The target was a bacterial ArsR-type helix-turn-helix domain protein, with the sequence: MSDKLLESQAAVFKALGHPSRLLMVKALAGGERCVCELRTLVGADMSTVSKHLTVLKNAGVVEADRRGNNIYYRLVLTCLSGVFTCLDADSRCPGVQRPGKCSCS

The starting binder was a nanobody, with the sequence: QVQLQESGGGLVQAGGSLRLSCAVSGITISNYWLYWYRQAPGKQRELVAIILDSGRTNYADSAKGRFTISRDNTKNTVYLQMDNLKPEDTAVYYCNALRYILNYWGQGTQVTVSS

Predicted complex (target, then binder):
């Protein structure tokens, strides 16, 4: 495995390492959204949301598409929905659980 | 089959109030993010309010201070309380339920605010 591939993959996980960015990525798993909807989701000012989206875009997690006066974002790494399914299943099984009851699927 | 059915729309005078309901069947809403959107004739659909599965809420600027989203997981229903209504709130209102790639929409309920 090349060092560049590991760096690219690490950058994805670093980009996901913020609650506001996770919120936006989880919303985008269900389809593209305009930046105004993502701002409402996060509940922060536009400059903060724009910085978060830039982090996600630079890591290759999302892409932007300008449509007239609106900017839409879509999830490029659609496999991340499986990661969130796994993480949410683990957190909904309190205590120490083995794969048979709380598994990453 | 999953169904989201909005109700509670109608005609109201400016300054009045309405409470929209969205009854959900075919899924249990407890793990879903729930949204209210609206679309006025000739305009783009816009997000009005969101309530996460945690109960955390956020609102579009046009709705803040006037609208309140809530959920009742035991009745499998999401609500939008709309106070101090204005003519510019006139639109079809849609509920939406989201979980990962699962994305379900209602058929909408008309809200008309007369001046």
């Amino acid at each position: 495995m090349s060092d560049k591939l590991l760096e690219s993959q690490a950058a994805v996980f670093k980009a996901l390492g913020h609650p506001s960015r996770l919120l936006m990525v989880k919303a985008l798993a269900g389809g593209e959204r305009c930046v105004c909807e993502l701002r409402t989701l996060v509940g922060a000012d536009m400059s903060t949301v724009s910085k978060h989206l830039t982090v996600l875009k630079n890591a290759g997690v999302v892409e932007a598409d300008r449509r007239g006066n609106n900017i839409y974002y879509r999830l490029v790494l659609t496999c991340l929905s499986g990661v969130f399914t796994c993480l949410d299943a683990d957190s909904r099984c309190p205590g120490v659980q083995r794969p048979g009851k709380c598994s990453c699927s | 089959q999953v169904q989201l059915q909005e109700s509670g729309g109608g005609l109201v005078q400016a300054g009045g109030s309405l409470r929209l309901s969205c009854a959900v069947s075919g899924i249990t809403i407890s793990n879903y993010w729930l949204y209210w959107y609206r679309q006025a004739p000739g305009k783009q659909r816009e997000l009005v309010a969101i309530i996460l599965d945690s109960g955390r809420t956020n609102y579009a600027d046009s709705a803040k201070g006037r609208f309140t989203i809530s959920r009742d997981n035991t009745k499998n229903t999401v609500y939008l309380q709309m106070d101090n209504l204005k003519p510019e709130d006139t639109a079809v209102y849609y509920c939406n339920a989201l979980r990962y790639i699962l994305n379900y929409w209602g058929q909408g309920t008309q809200v008309t605010v007369s001046s």

The site lay mostly on target helices, spanning Leu23 to Gly30, Glu37 to Val42 and Ser81 to Asp88, with Arg33 in a loop. The binder's CDR1 rested on the first stretch, CDR2 and the framework met the second, and CDR3 bridged the first and third. Both chains are numbered sequentially, without an antibody scheme. All structures and binding outcomes here were predicted by computer, not measured. Each mutant was made from, and compared with, the best design so far, called the template.

Y59N, in CDR2, left predicted binding about the same. Tyrosine and asparagine alike only grazed target Thr40, so there was apparently little to gain or lose.

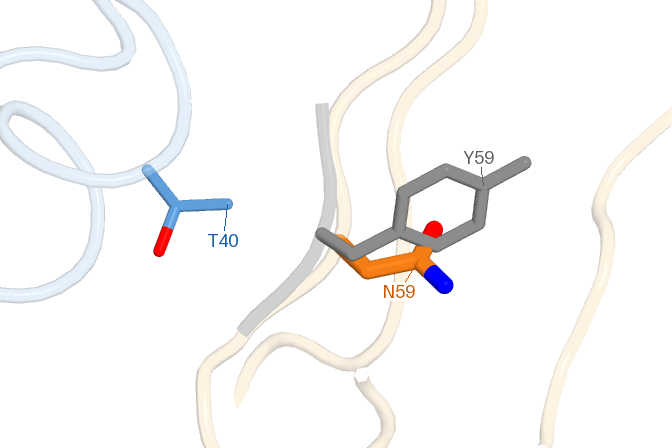
Y59N beside target Thr40, with the old side chain in gray, the new one in orange and target residues in blue. In every panel, a dashed line is a polar contact in that particular model; only those that persist from model to model count as bonds in the text.

L98I, in CDR3, gave a poorer predicted binder. Leu98 had rested against target Ala27 and Gly30, whereas isoleucine merely brushed target Arg33. Branching closer to the backbone probably kept it from reaching over those two small residues.

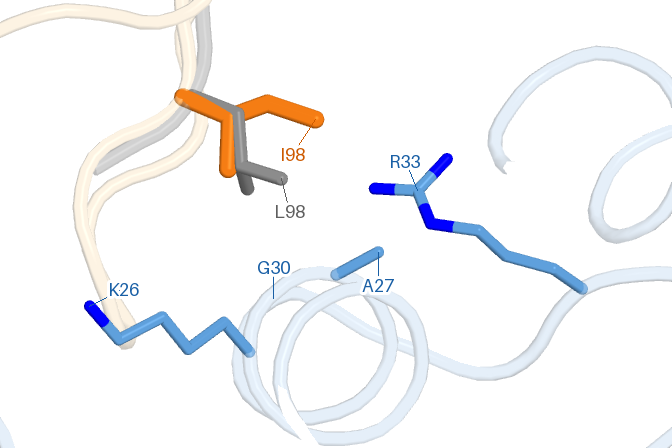
L98I with target Lys26, Ala27, Gly30 and Arg33.

The CDR3 mutant Y100H+I101D came out ahead in the prediction and became the template. His100 kept tyrosine's packing against target Phe84, Thr85 and Asp88 and its hydrogen bond to Asp88, trading a backbone bond with Gly30 for a bond to Thr85. Residue 101 stayed peripheral. Elsewhere, binder Gln44 gained a hydrogen bond to target Tyr72, and binder Trp33 lost its packing against target Leu41. Neither mutation could be credited alone.

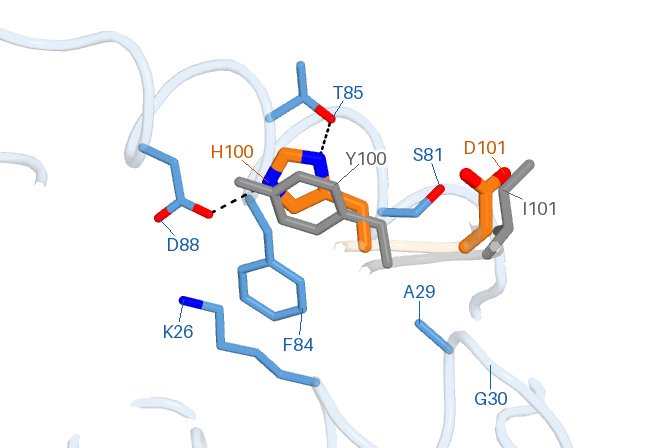
Y100H+I101D with target Gly30, Ser81, Phe84, Thr85 and Asp88.

R56L+N58Y+Y59D, all in CDR2, was predicted to bind more weakly. Arg56 and Asn58 had hydrogen-bonded to the target backbone at Val42 and Leu41, respectively. In an altered pose, the new leucine lay against target Lys26 and the tyrosine against Leu23 and Leu41, while the aspartate found no steady partner. Packing may have been a poor substitute for those hydrogen bonds.

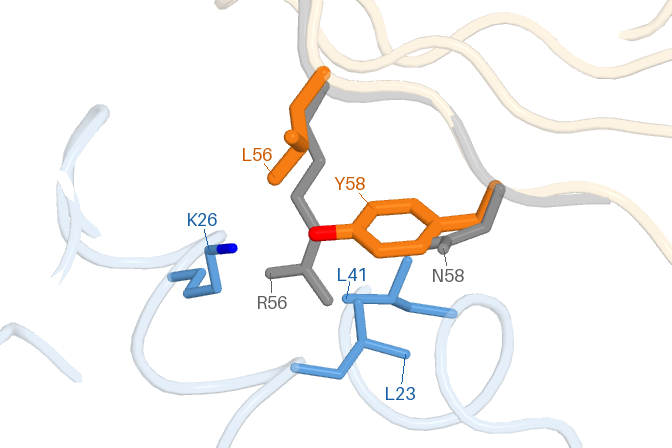
R56L+N58Y with target Leu23, Lys26 and Leu41, the old binder superimposed on the new pose.

N58R alone was a better predicted binder and was carried forward. Arginine kept the hydrogen bond to the backbone of target Leu41, took over the one to Val42 from binder Arg56, and lay along target Thr40, Leu41 and Gly43. Binder Trp33 also regained its packing against Leu41. Carbonyls at the end of a helix often lack partners, which probably suited a long side chain tipped with hydrogen-bond donors.

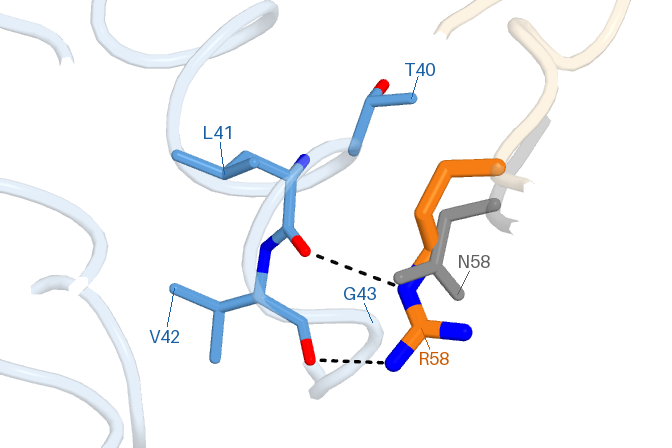
N58R with target Thr40, Leu41, Val42 and Gly43.

With I50W, in CDR2, the mutant fell far behind in the prediction. Isoleucine had packed against target Leu41, and tryptophan reached Leu23 as well. However, although binder Leu47 gained contact with Leu41, binder Trp33 and Arg58 lost theirs, including the arginine's hydrogen bond. The bulky ring seemed to crowd out its neighbors.

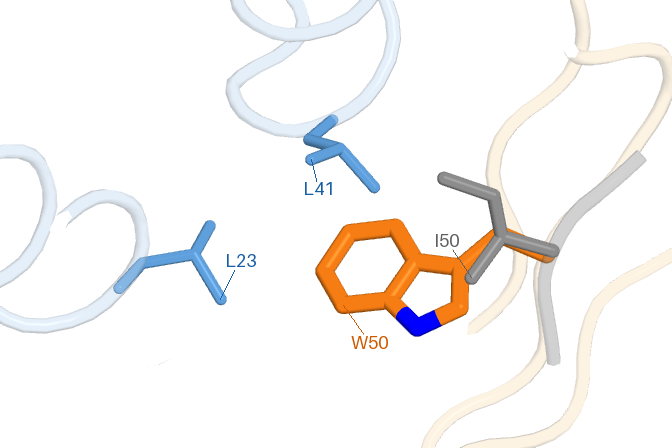
I50W with target Leu23 and Leu41.

H100W was a poorer predicted binder. Tryptophan lay against target Lys26 and Phe84, giving up histidine's packing and hydrogen bonds at Thr85 and Asp88. Its double ring may have been too large to settle along that helix.

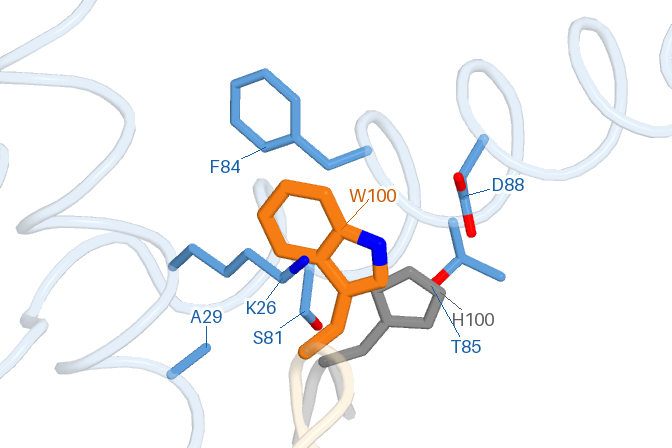
H100W with target Lys26, Phe84, Thr85 and Asp88.

D53S+L98Q+H100Y was predicted to bind more tightly and became the template. Where leucine had offered only packing against target Ala27, glutamine covered Ala27 and Gly30 and hydrogen-bonded to Arg33 and the backbone of Lys26 and Ala27. The restored Tyr100 recovered its backbone bond with target Gly30 but lacked histidine's bond to Thr85. Position 53, in CDR2, had no steady contact before or after. Binder Tyr35 gained packing against target Arg33, while binder Arg58 lost its bond to Val42. Glutamine's polar network was a plausible source of the gain, though it was not tested alone.

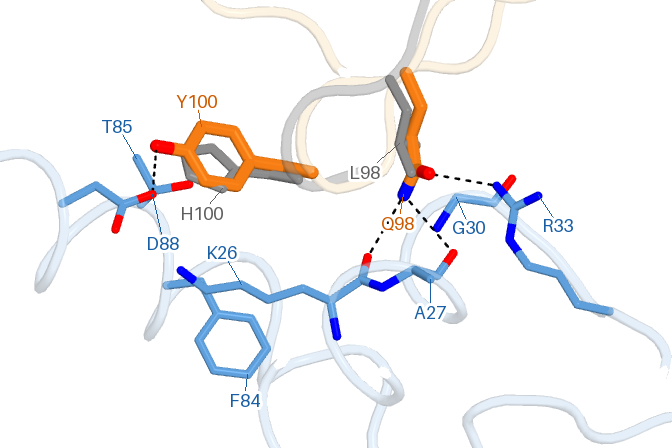
L98Q+H100Y with target Lys26, Ala27, Gly30, Arg33, Phe84 and Asp88.

Y100V came out about level in the prediction, and the template was kept. Valine preserved the backbone bond with target Gly30 and packed against Ser81 and Phe84, while binder Arg58 regained its bond to target Val42. Tyrosine's ring and its hydrogen bond to target Asp88 thus appeared replaceable.

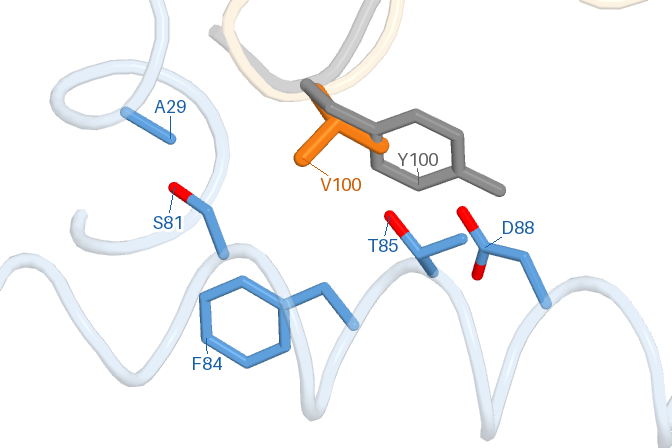
Y100V with target Ser81, Phe84, Thr85 and Asp88.

L52F+Q98Y was a much poorer predicted binder. In CDR2, phenylalanine pressed on target Leu23 and Leu41, which leucine had only skimmed. Tyr98 bonded to the target backbone at Lys26, Ala27 and Gly30 but lacked glutamine's bond to Arg33. Binder Tyr35 also lost its packing against that arginine, and binder Asn103 its bond to Gly30. One or both rings may have made contacts at the expense of more useful ones.

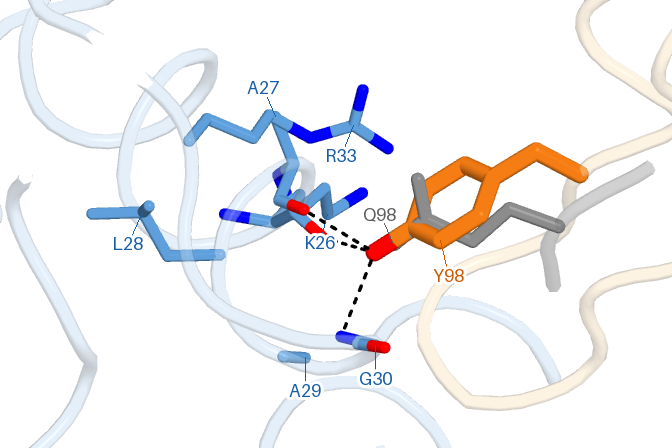
Q98Y with target Lys26, Ala27, Gly30 and Arg33.

L52D+Y100F+D101E came out behind in the prediction. Asp52 lost leucine's light contact with target Leu23 and Leu41. Phe100 packed as tyrosine had but could not hydrogen-bond to target Asp88, and Glu101 remained peripheral. Since valine had managed without that bond, a charge near the two target leucines was the likelier cost.

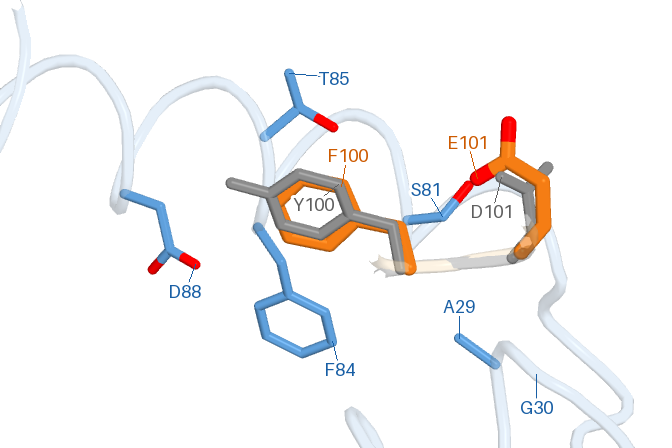
Y100F+D101E with target Gly30, Ser81, Phe84, Thr85 and Asp88.

R58Y+Y100A+D101V was predicted to bind far more weakly. Tyr58 touched target Leu23 and Leu41 without arginine's hydrogen bond to the backbone. Ala100 kept its backbone bond with target Gly30 but lost the contacts with Phe84, Thr85 and Asp88, and Val101 stayed at the margin. Two separate anchors had probably been weakened at once.

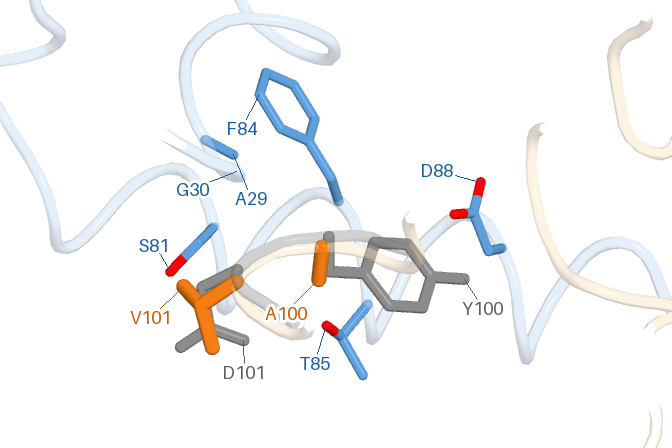
Y100A+D101V with target Gly30, Ser81, Phe84, Thr85 and Asp88.

Q98V+Y100Q gave a poorer predicted binder. Val98 lost all of glutamine's hydrogen bonds and scarcely reached target Gly30 and Arg33, recalling the similarly branched isoleucine. Gln100 retained the backbone bond with target Gly30 but packed only against Thr85. Either loss could have contributed.

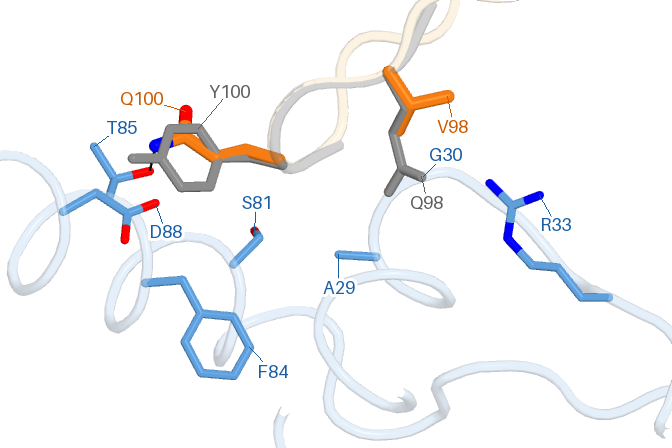
Q98V+Y100Q with target Gly30, Arg33, Phe84 and Thr85.

The prediction put Y35E+Y100R behind the template. Two salt bridges formed, from Glu35 in CDR1 to target Arg33 and from Arg100 to target Asp88, but the tyrosines' packing against Arg33 and Phe84 was lost. Charged groups must shed water to pair, and these bridges may not have repaid that cost along with the lost packing.

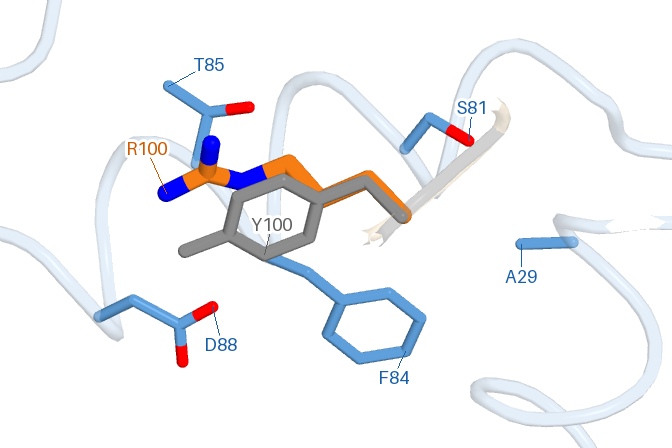
Y100R with target Phe84, Thr85 and Asp88.

W33F+Y100R+D101Q was predicted to bind about as tightly as the template, which stayed in place. Phe33, in CDR1, kept tryptophan's contacts with target Leu23 and Lys26 but not Ala27. Arg100 again paired with target Asp88, and Gln101 remained marginal. Binder Leu52 and Arg58 gained contacts with target Leu23 and Val42, respectively. Arginine's tolerance here suggested that Y35E had been the previous mutant's main liability.

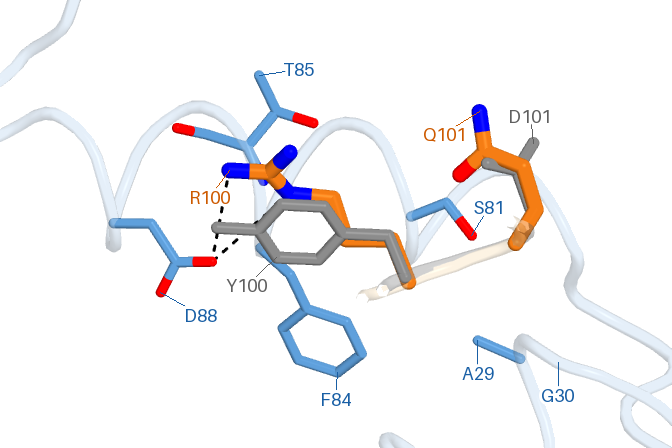
Y100R+D101Q with target Gly30, Ser81, Thr85 and Asp88.

I50Y+Y59K+D101K made little difference to predicted binding and was not adopted. Tyr50 packed against target Leu41 and added a hydrogen bond to its backbone, while neither lysine engaged the target appreciably. Binder Arg58 shifted its packing from target Thr40 and Leu41 to Val42, and binder Tyr35 came away from target Arg33. Unlike in I50W, Arg58 kept its bond to Leu41, perhaps explaining why this ring was tolerated.

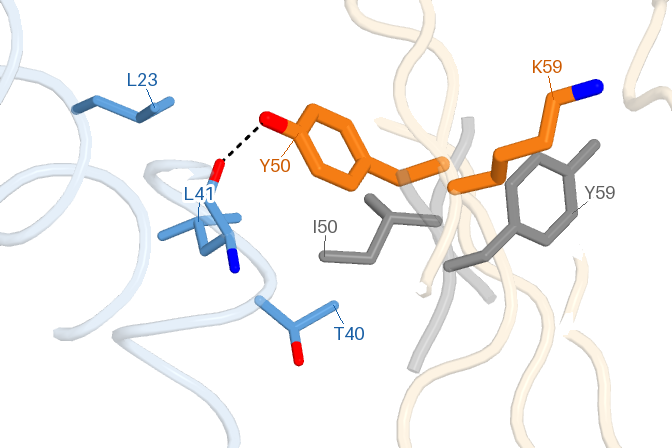
I50Y+Y59K with target Leu23, Thr40 and Leu41.

Y59G+Y100I+D101E roughly tied in the prediction, leaving the template unchanged. Ile100 held the backbone bond with target Gly30 and packed against Ser81, Phe84 and Thr85, apparently making up for the lost contact with Asp88, much as valine had. Binder residues 59 and 101 still only skirted the target.

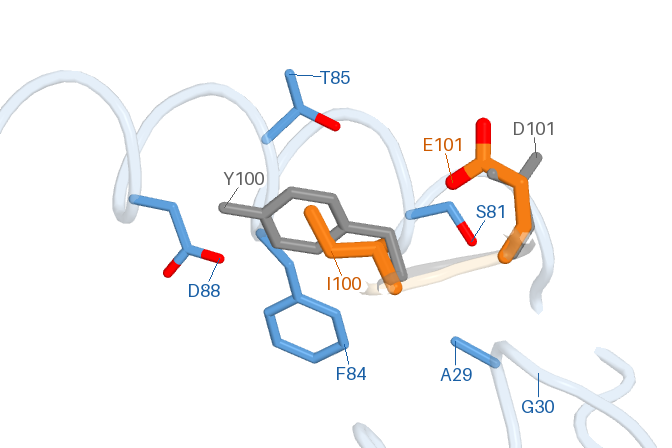
Y100I+D101E with target Gly30, Ser81, Phe84 and Thr85.

W33E+R58K+Y100D was a far poorer predicted binder. No reliable pose emerged, so new contacts could not explain the result. Plausibly, replacing two aromatic rings with acids removed packing and put negative charge near target Leu23 and Asp88.

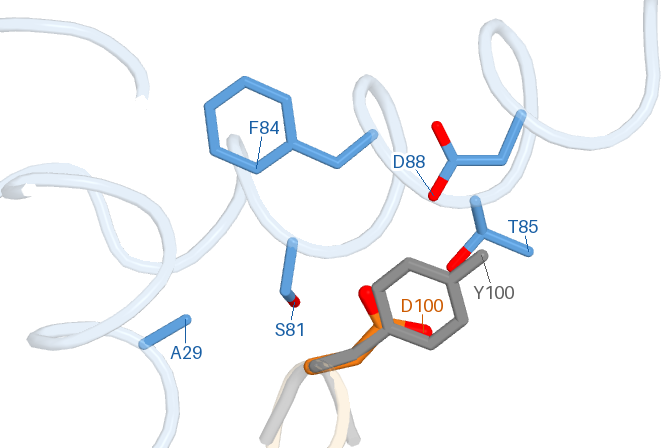
Y100D with target Phe84, Thr85 and Asp88, the mutant superimposed on the template's pose.

Y35D was predicted to bind more weakly. Tyrosine had lain against target Arg33, whereas aspartate made no steady contact despite its complementary charge. It was probably too short, and together with the Y35E mutant it suggested that a ring served better here than an acid.

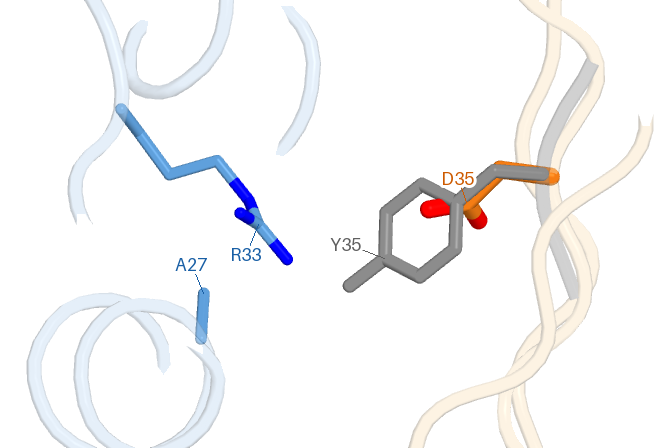
Y35D with target Ala27 and Arg33.

The best design overall was the template carrying D53S+N58R+L98Q+I101D, with position 100 back at tyrosine. It was a far better predicted binder than the starting nanobody, and its interface was modelled with confidence.

Its sequence was: QVQLQESGGGLVQAGGSLRLSCAVSGITISNYWLYWYRQAPGKQRELVAIILSSGRTRYADSAKGRFTISRDNTKNTVYLQMDNLKPEDTAVYYCNAQRYDLNYWGQGTQVTVSS

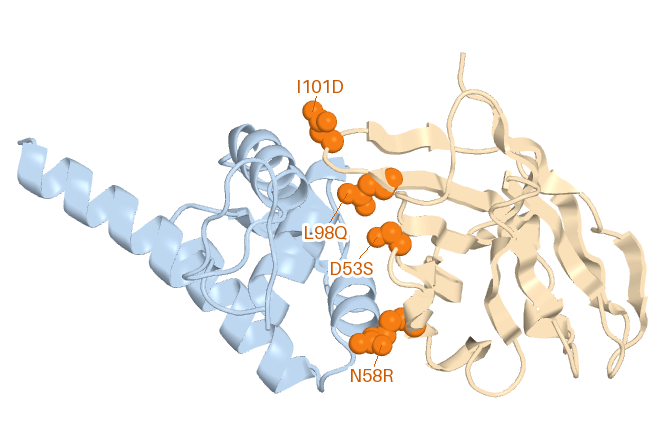
The final complex, with the target in pale blue, the binder in pale orange and side chains that differ from the start as orange spheres.

Against this target, the predictions favored side chains that both packed against the helices and hydrogen-bonded to their backbone: binder Arg58 at target Thr40 and Leu41, and binder Gln98 at target Lys26 to Gly30, where it also reached Arg33. Of these, only the arginine's benefit was isolated. Binder position 100 was more permissive. Tyrosine bridged target Gly30 and the helix bearing Phe84, but valine served about as well, as did isoleucine or arginine alongside other mutations.

Around these, the favored interface used aromatic binder residues at 33 and 35 against target Leu23 and Arg33, respectively, and binder Ile50 against target Leu41. The framework contributed through Tyr37 and Leu47 at target Glu37, Gln44 at target Asn70 and Tyr72, and a salt bridge from Asp61 to target Arg39. Binder positions 59 and 101 accepted varied chemistry.

The predictions disfavored tryptophan at binder position 50 or 100, β-branched residues at 98 and acids at 35. Tyrosine at 58 or 98, phenylalanine or aspartate at 52, and acids at 33 and 100 were also suspect, though tested only in combinations. Added bulk or a new salt bridge was no assurance of tighter predicted binding when it displaced existing contacts.